# Redesigning an antibody against archaeal Ssb

The target is Ssb, an archaeal single-stranded DNA binding protein: MREITFNQIREKNLKLVGRISSVDFSKVILMIERAKDNTAIKYYLMDFIFYNQNTQEGYFKVSFWKD

The starting antibody Fv, numbered sequentially along each chain: VH: QVQLQQSGAELVKPGASVKLSCKASGYTFTEYTMNWVRQRPEQGLEWIGWIYLEYDQTQYNEKFKGKATLTTDTSSSTAYMQLSRLTSEDSAVYFCARAEGFSYFDYWGQGTLVTVSA VL: DIVMTQSPATLSVTPGDRVSLSCRASQSIYYNLHWYQQKSHESPRLLIKYVSQLQSGIPSRFSGSGSGSDFTLSINSVEPEDVGVYYCQNDKGGLYTFGAGTKLELK

The two are predicted to dock like this:
Amino acid sequence: MREITFNQIREKNLKLVGRISSVDFSKVILMIERAKDNTAIKYYLMDFIFYNQNTQEGYFKVSFWKD
Amino acid sequence: QVQLQQSGAELVKPGASVKLSCKASGYTFTEYTMNWVRQRPEQGLEWIGWIYLEYDQTQYNEKFKGKATLTTDTSSSTAYMQLSRLTSEDSAVYFCARAEGFSYFDYWGQGTLVTVSA
Amino acid sequence: DIVMTQSPATLSVTPGDRVSLSCRASQSIYYNLHWYQQKSHESPRLLIKYVSQLQSGIPSRFSGSGSGSDFTLSINSVEPEDVGVYYCQNDKGGLYTFGAGTKLELK
């Protein structure tokens, strides 16, 4: 499973499988690892929202895509 | 039942400040962003900014930086927007609206009319 | 900034008509597009989320389609109660922008 861009989703006519929001990069990594068990899911997209300087954490919207 | 109850209409003079409120009920206030939207007479919708209490974060539309300040009171589940240095161009209806996960606005307040008149 | 362009500005219809409202983004936002309805003297109401997902309680005559930067809201048989202004909204990066709206009115 690999990261893609908004333009690649459109160019490849990819289909959305699911969405999740996370503030913790390690939690995002875990979700990506668990998504690997689903053979239909080929791609993920990370949409950065904000960075919390105090906690050194980023908030992301993550979506999962298939051909 | 999710409900957003906004404060009453404001009539203020140019140069003043006003603080609008949006009281939330029926959900866990800290788990959602609160957004503010301006609608000037017979015009469209303009996003002003959001506040996300869970992470103590705010973000503003560049047009409203220095004009709007977003705060909350967790104990009363109330979001506030202060508008400063008011001019006639600030006369509008102001809405609050809730969002989950930085997505769509599923619930809206009823709007607060602000009229700035000499 | 992502600019959302809606067309037409005004659409005059007869009940029973099939209509389509256009929304175009200045750059690709792929699925990050939502639609709202605002009736006169009311707050906006969420109609469609993520391009094509109908919000609970919204009549099935409403539908959405598109992807990337070109999106359409469709009403397959307009009813008198559908009069109002329709807005599209981009949510990419948590930096919201709205289109200027399409006013739907009866002939």
């Amino acid at each position: 499973m690999r990261e893609i861009t908004f333009n690649q989703i459109r160019e490849k006519n990819l289909k959305l499988v699911g969405r999740i929001s996370s503030v913790d990069f390690s939690k995002v990594i875990l979700m990506i690892e668990r998504a690997k068990d689903n053979t239909a899911i080929k791609y993920y997209l990370m949409d950065f929202i904000f960075y919390n300087q105090n906690t050194q954490e980023g908030y992301f919207k993550v979506s999962f895509w298939k051909d | 039942q999710v409900q957003l109850q906004q404060s009453g209409a404001e009539l203020v003079k140019p140069g003043a400040s006003v603080k609008l409120s949006c009281k939330a009920s029926g959900y866990t206030f800290t788990e959602y962003t609160m957004n503010w939207v301006r609608q000037r007479p017979e015009q469209g919708l303009e996003w002003i900014g959001w506040i996300y209490l869970e992470y103590d974060q705010t973000q503003y539309n560049e047009k409203f930086k220095g004009k709007a300040t977003l705060t909350t009171d967790t104990s009363s589940s109330t979001a506030y927007m202060q508008l400063s240095r008011l001019t006639s161009e600030d006369s509008a209806v102001y809405f609050c609206a809730r969002a989950e996960g930085f997505s769509y606005f599923d619930y809206w307040g009823q709007g607060t009319l602000v009229t700035v008149s000499a | 900034d992502i600019v959302m362009t809606q067309s037409p500005a005004t659409l005059s219809v007869t009940p029973g008509d099939r209509v389509s409202l256009s929304c175009r983004a200045s750059q690709s936002i792929y699925y990050n597009l939502h639609w709202y309805q605002q009736k006169s003297h009311e707050s906006p109401r969420l109609l469609i989320k993520y391009v094509s997902q109908l919000q609970s309680g919204i009549p099935s005559r409403f539908s959405g389609s598109g992807s990337g930067s070109d999106f359409t809201l469709s009403i397959n048989s307009v009813e008198p109660e559908d009069v109002g202004v329709y807005y599209c909204q981009n949510d990419k990066g948590g930096l919201y922008t709205f289109g200027a709206g399409t006013k739907l009115e009866l002939k």

All structures here are computed, and every verdict on binding is a prediction drawn from a modeled interface, not a measurement.

## Light-chain D91→R

Q: Light-chain D91 forms a salt bridge with target K61. What does reversing its charge do?

A: The swap is predicted to destabilize the complex, and the mutant has no reliable pose. Arginine probably turns an attraction to K61 into repulsion. The starting design remains the incumbent.

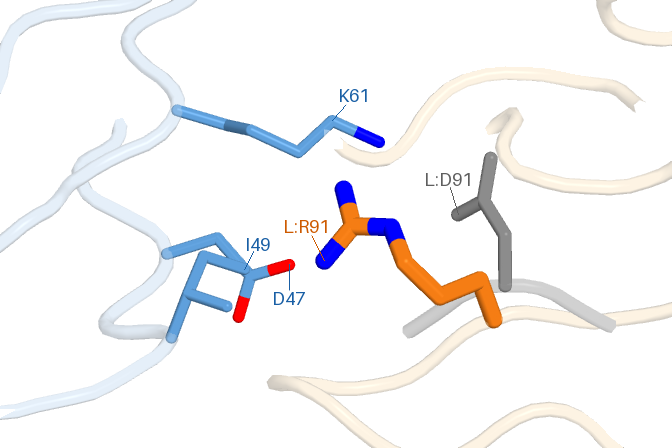
Light-chain D91→R overlaid on the incumbent's pose near target D47, I49 and K61, with the old side chain gray, the new one orange and target residues blue. Dashes in these pictures mark polar contacts in a single prediction; the discussion ignores those that don't recur across predictions.

## Light-chain S28→G/G93→L/G94→E

Q: In the light chain, S28 grazes target F6 and N7, G94 brushes target I49, and the G93 backbone hydrogen-bonds to target D47. How does changing all three go?

A: Predicted binding is weaker, with no dependable pose. Replacing two glycines may crowd the CDR-L3 loop, but no single swap can be blamed.

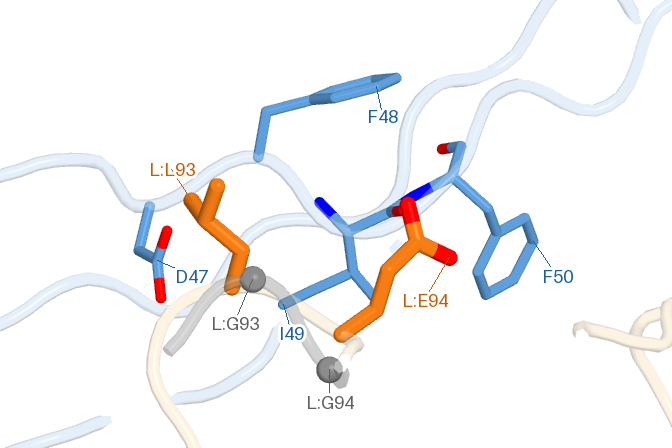
Light-chain G93→L/G94→E overlaid beside target D47, F48, I49 and F50.

## Heavy-chain Y55→K with light-chain G93→A/G94→I

Q: Heavy-chain Y55 rests against target F50 and Y59, and its backbone hydrogen-bonds to target N52. What if it becomes lysine while the same two glycines gain hydrophobic side chains?

A: The combination is expected to hurt, and its placement is uncertain. Lost aromatic packing, a cramped loop or both could be responsible.

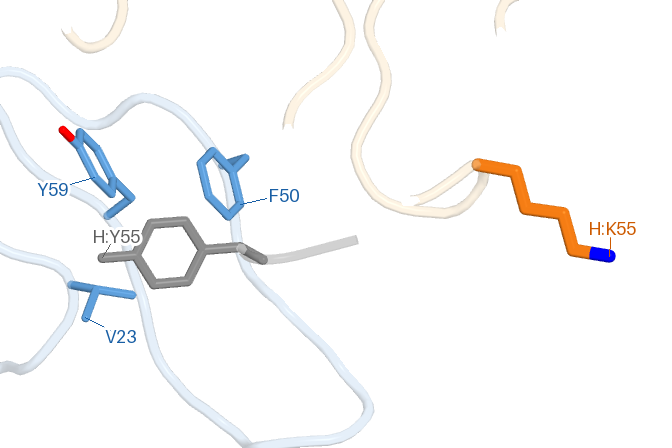
Heavy-chain Y55→K overlaid near target V23, F50 and Y59.

## Light-chain Y31→R

Q: Light-chain Y31 lies against target W65. Can arginine do that job?

A: This mutant is predicted to bind more weakly and has no clear pose. Arginine can stack on tryptophan, but an uncharged ring seems to suit this spot better.

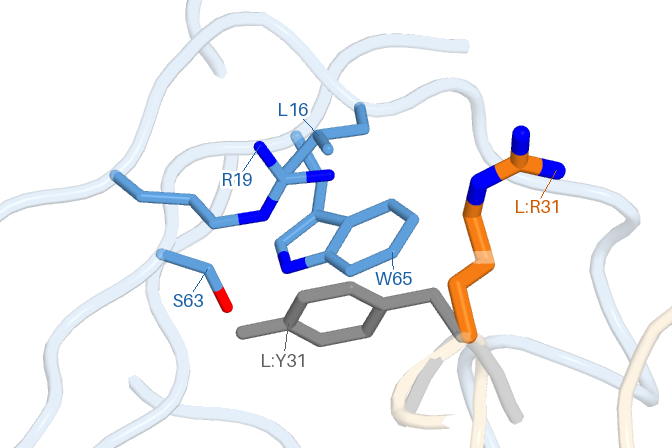
Light-chain Y31→R overlaid near target L16, R19, S63 and W65.

## Heavy-chain E54→K/Q57→T with light-chain Y30→L

Q: Heavy-chain E54 makes no lasting target contact, heavy-chain Q57 touches target F50 and N52, and light-chain Y30 leans on target F6 and L45. What do these swaps do together?

A: They are predicted to stabilize the complex, and the mutant becomes the incumbent. Heavy-chain K54 still has no steady partner, while T57 keeps only F50. Light-chain L30 meets target F6, I9 and W65, a hydrophobic patch that plausibly suits leucine. The credit cannot be divided among the swaps.

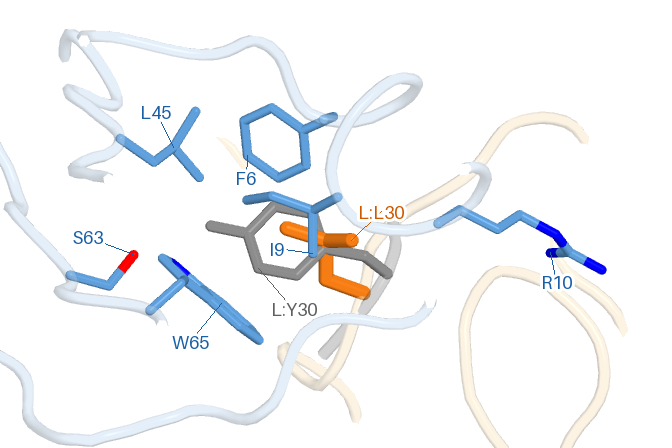
Light-chain Y30→L among target F6, I9, L45 and W65.

## Light-chain Y31→R on the new incumbent

Q: Light-chain Y31 still contacts target W65, but now has leucine next door. How does arginine fare here?

A: Predicted binding is much weaker, again without a trustworthy pose. Seeing a loss in both backgrounds suggests that the tyrosine itself matters.

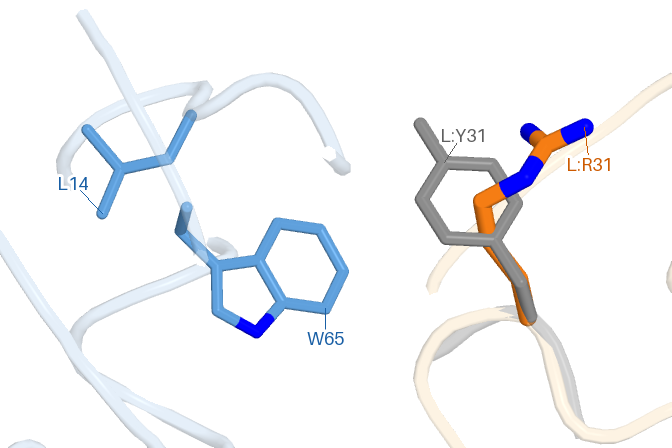
Light-chain Y31→R overlaid near target L14 and W65.

## Light-chain G94→P

Q: Light-chain G94 only skims target I49. What happens with proline?

A: The swap is predicted to be very harmful, and no convincing pose emerges. So faint a contact hardly explains the loss. The loop may need a backbone shape that glycine allows.

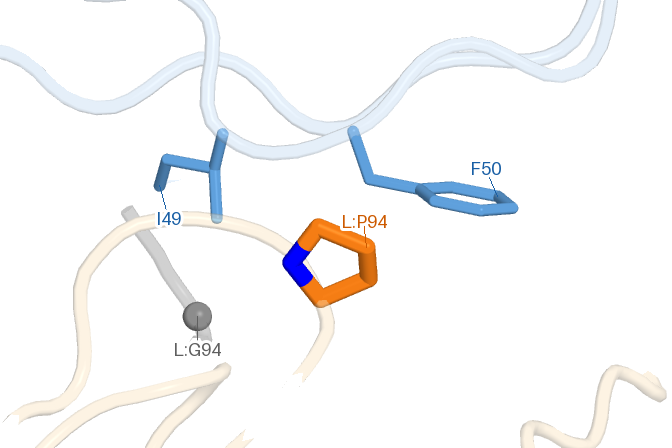
Light-chain G94→P beside target I49 and F50.

## Light-chain L30→F/N32→R/Y50→N

Q: In the light chain, L30 touches target F6, I9 and W65, N32 grazes target F6 and K61, and Y50 sits against target R19. What does this trio do?

A: It is predicted to destabilize the complex severely, leaving the pose unresolved. Added bulk, a positive charge near K61 and a lost ring are all possible causes.

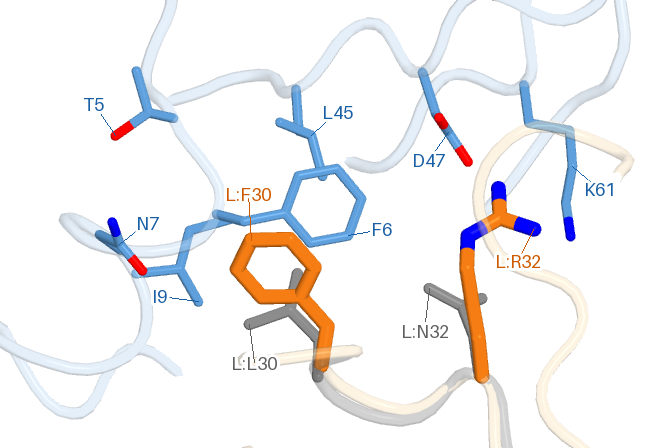
Light-chain L30→F/N32→R overlaid near target F6, I9, D47 and K61.

## Light-chain L30→G

Q: What if light-chain L30, which contacts target F6, I9 and W65, loses its side chain entirely?

A: The mutant is predicted to bind more tightly and takes over as incumbent. G30 only brushes F6, but light-chain S28 now presses against F6 and hydrogen-bonds to its backbone. Light-chain D70 also gains a salt bridge with target R10. Removing bulk probably lets the surrounding residues settle closer.

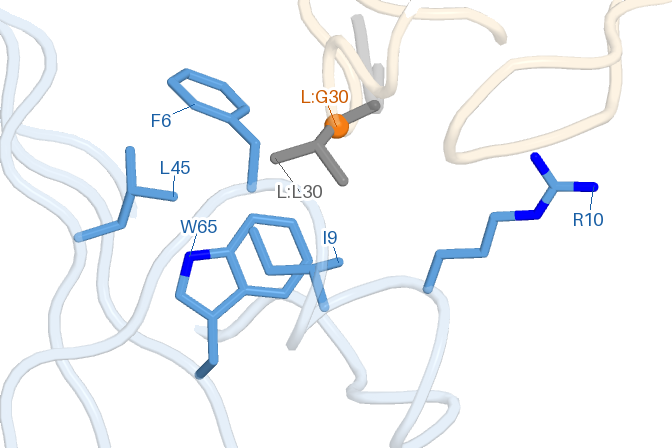
Light-chain L30→G near target F6, I9, R10 and W65.

## Light-chain G93→N

Q: Light-chain G93 hydrogen-bonds to target D47 through its backbone. How does a small polar side chain affect things?

A: It is expected to hurt badly, and the mutant cannot be placed reliably. Asparagine has the backbone groups for that bond, so the likely trouble is space or loop shape.

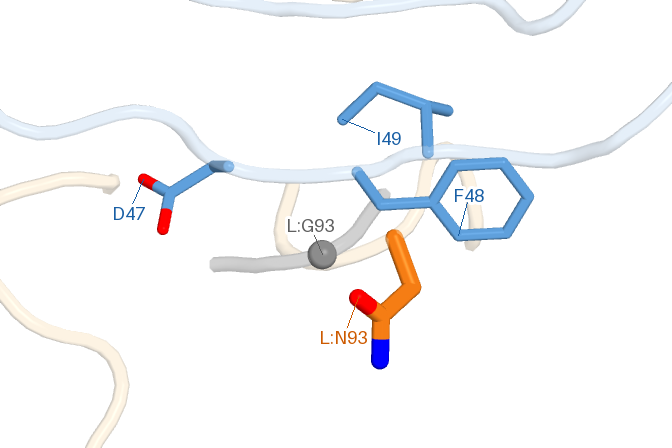
Light-chain G93→N beside target D47, F48 and I49.

## Light-chain N32→Q

Q: Light-chain N32 sits at the edge of contact with target F6, D47 and K61. What difference does one extra methylene make?

A: Predicted binding is much stronger, making this the new incumbent. Q32 packs against F6 and hydrogen-bonds to D47, probably because its neutral amide reaches farther.

Elsewhere, the heavy-chain G101 backbone gains a hydrogen bond to target S22, and light-chain Y50 shifts from target R19 to I20. The bridge between light-chain D70 and target R10 disappears, so it seems dispensable.

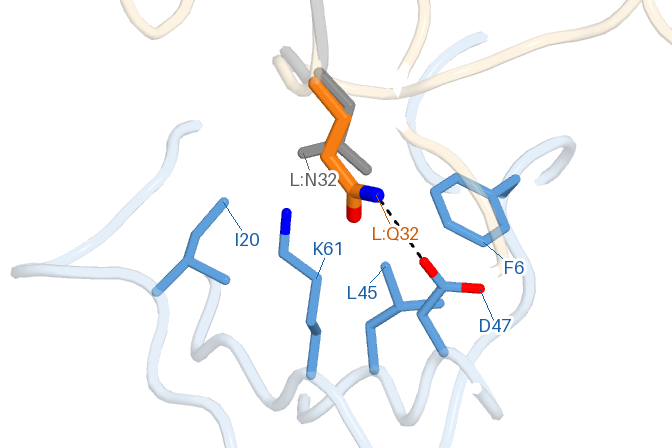
Light-chain N32→Q among target F6, I20, D47 and K61.

## Heavy-chain T57→I

Q: Heavy-chain T57 nestles against target F50. Does a more hydrophobic residue suit that ring?

A: Isoleucine is predicted to destabilize the complex greatly, with no firm pose. It is branched like threonine, so its extra size or missing hydroxyl may be the problem.

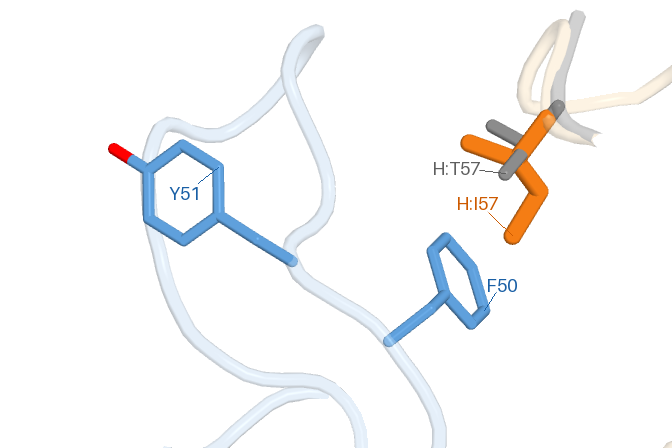
Heavy-chain T57→I overlaid near target F50 and Y51.

## Heavy-chain Y52→F with light-chain Q27→Y/G30→V

Q: Heavy-chain Y52 contacts target F50, light-chain Q27 grazes target R10, and light-chain G30 skims target F6 and I9. What comes of making all three more hydrophobic?

A: The mutant is predicted to bind far more weakly. Heavy-chain F52 retains F50, light-chain Y27 finds no steady partner, and light-chain V30 meets target F6, I9 and W65. These contacts do not explain so large a drop. Valine may undo glycine's benefit, but that swap is not tested alone.

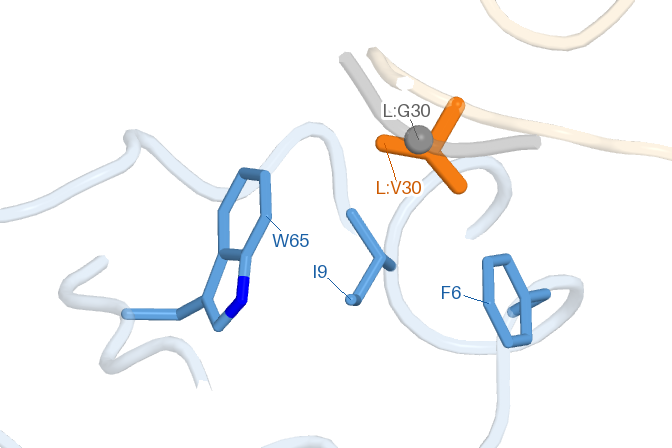
Light-chain G30→V beside target F6, I9 and W65.

## Heavy-chain T57→Y

Q: Heavy-chain T57 touches target F50, an aromatic residue. What about offering it another ring?

A: Tyrosine is predicted to be very harmful, and the pose is uncertain. It has a hydroxyl yet fares poorly like isoleucine, which suggests that hydrophobic bulk fits badly here.

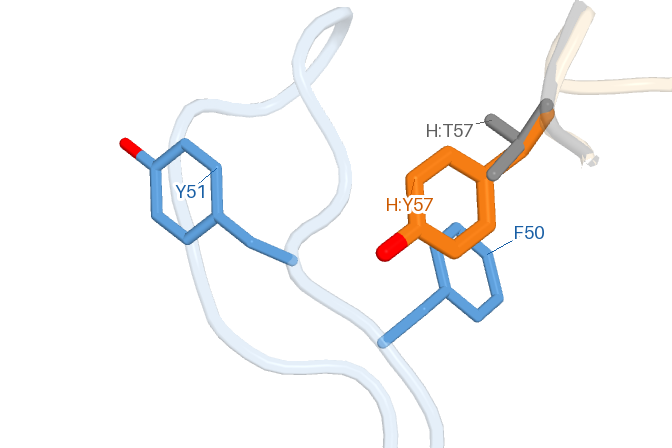
Heavy-chain T57→Y overlaid near target F50 and Y51.

## Light-chain Q32→Y/K92→F/G93→W

Q: Light-chain Q32 and K92 both touch target F6, while Q32 and the light-chain G93 backbone hydrogen-bond to target D47. How do three aromatics perform?

A: Predicted binding falls steeply, and no credible pose remains. The rings may crowd out the bonds to D47, though their separate effects are unknown.

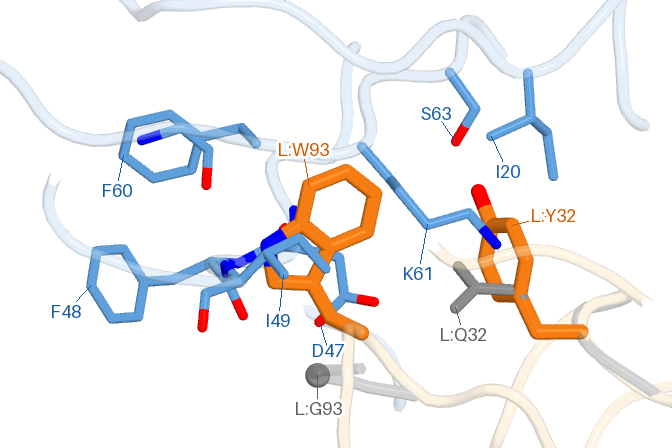
Light-chain Q32→Y/G93→W overlaid near target I20, D47, I49 and K61.

## Heavy-chain Y55→N

Q: Heavy-chain Y55 now lies across target F50, N52 and Y59. Can asparagine stand in?

A: The swap is expected to hurt greatly, and the mutant lacks a settled pose. A short amide probably cannot cover this aromatic surface, a reading that also fits the earlier lysine-containing mutant.

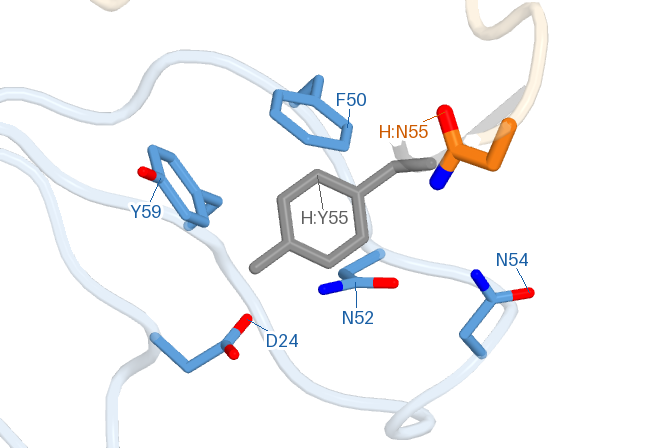
Heavy-chain Y55→N overlaid near target F50, N52 and Y59.

## Light-chain G93→R

Q: Light-chain G93 bonds through its backbone to the acidic target D47. What does an opposite charge bring?

A: Arginine is predicted to destabilize the complex sharply, with no reliable pose. Every mutant that replaces this glycine loses ground, so its small size or flexibility likely matters more than charge pairing.

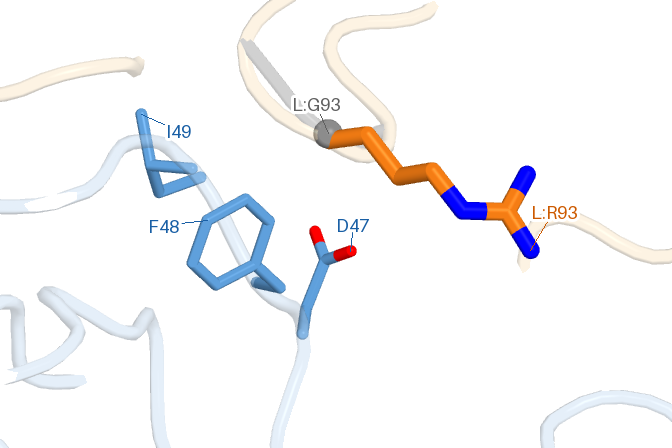
Light-chain G93→R overlaid beside target D47, F48 and I49.

## What this target wants

The best design is the light-chain N32→Q mutant, which also carries light-chain Y30→G and heavy-chain E54→K/Q57→T. It has a confidently modeled interface and is predicted to bind far more tightly than the start.

Its sequence: VH: QVQLQQSGAELVKPGASVKLSCKASGYTFTEYTMNWVRQRPEQGLEWIGWIYLKYDTTQYNEKFKGKATLTTDTSSSTAYMQLSRLTSEDSAVYFCARAEGFSYFDYWGQGTLVTVSA VL: DIVMTQSPATLSVTPGDRVSLSCRASQSIGYQLHWYQQKSHESPRLLIKYVSQLQSGIPSRFSGSGSGSDFTLSINSVEPEDVGVYYCQNDKGGLYTFGAGTKLELK

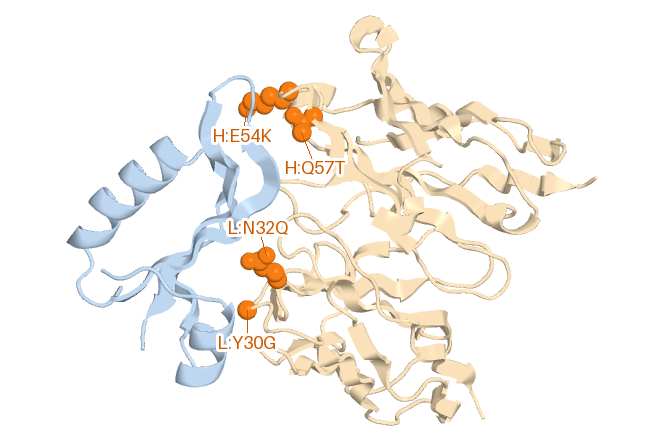
The final complex, with the target pale blue, the binder pale orange and side chains that differ from the start as orange spheres.

The predictions favor aromatic cover for the target's exposed rings. Heavy-chain W50, Y52, Y55 and F102 gather around target F50, with Y55 and F102 also reaching target Y59 and a compact heavy-chain T57 alongside. Light-chain Y31 covers target W65. Of these binder rings, only Y55 and Y31 are probed by single swaps.

Around target D47 and K61, the models favor well-placed polar groups: light-chain Q32 and the G93 backbone for D47, and acidic light-chain D91 for K61, despite its closeness to D47. Light-chain Y50 and the heavy-chain F102 backbone also hydrogen-bond to K61. Near target F6, glycine is preferred at light-chain 30, apparently making room for light-chain S28.

The predictions argue against replacing light-chain G93 or G94, putting arginine at light-chain 31 or 91, trading heavy-chain Y55 for a polar side chain, or adding hydrophobic bulk at heavy-chain 57.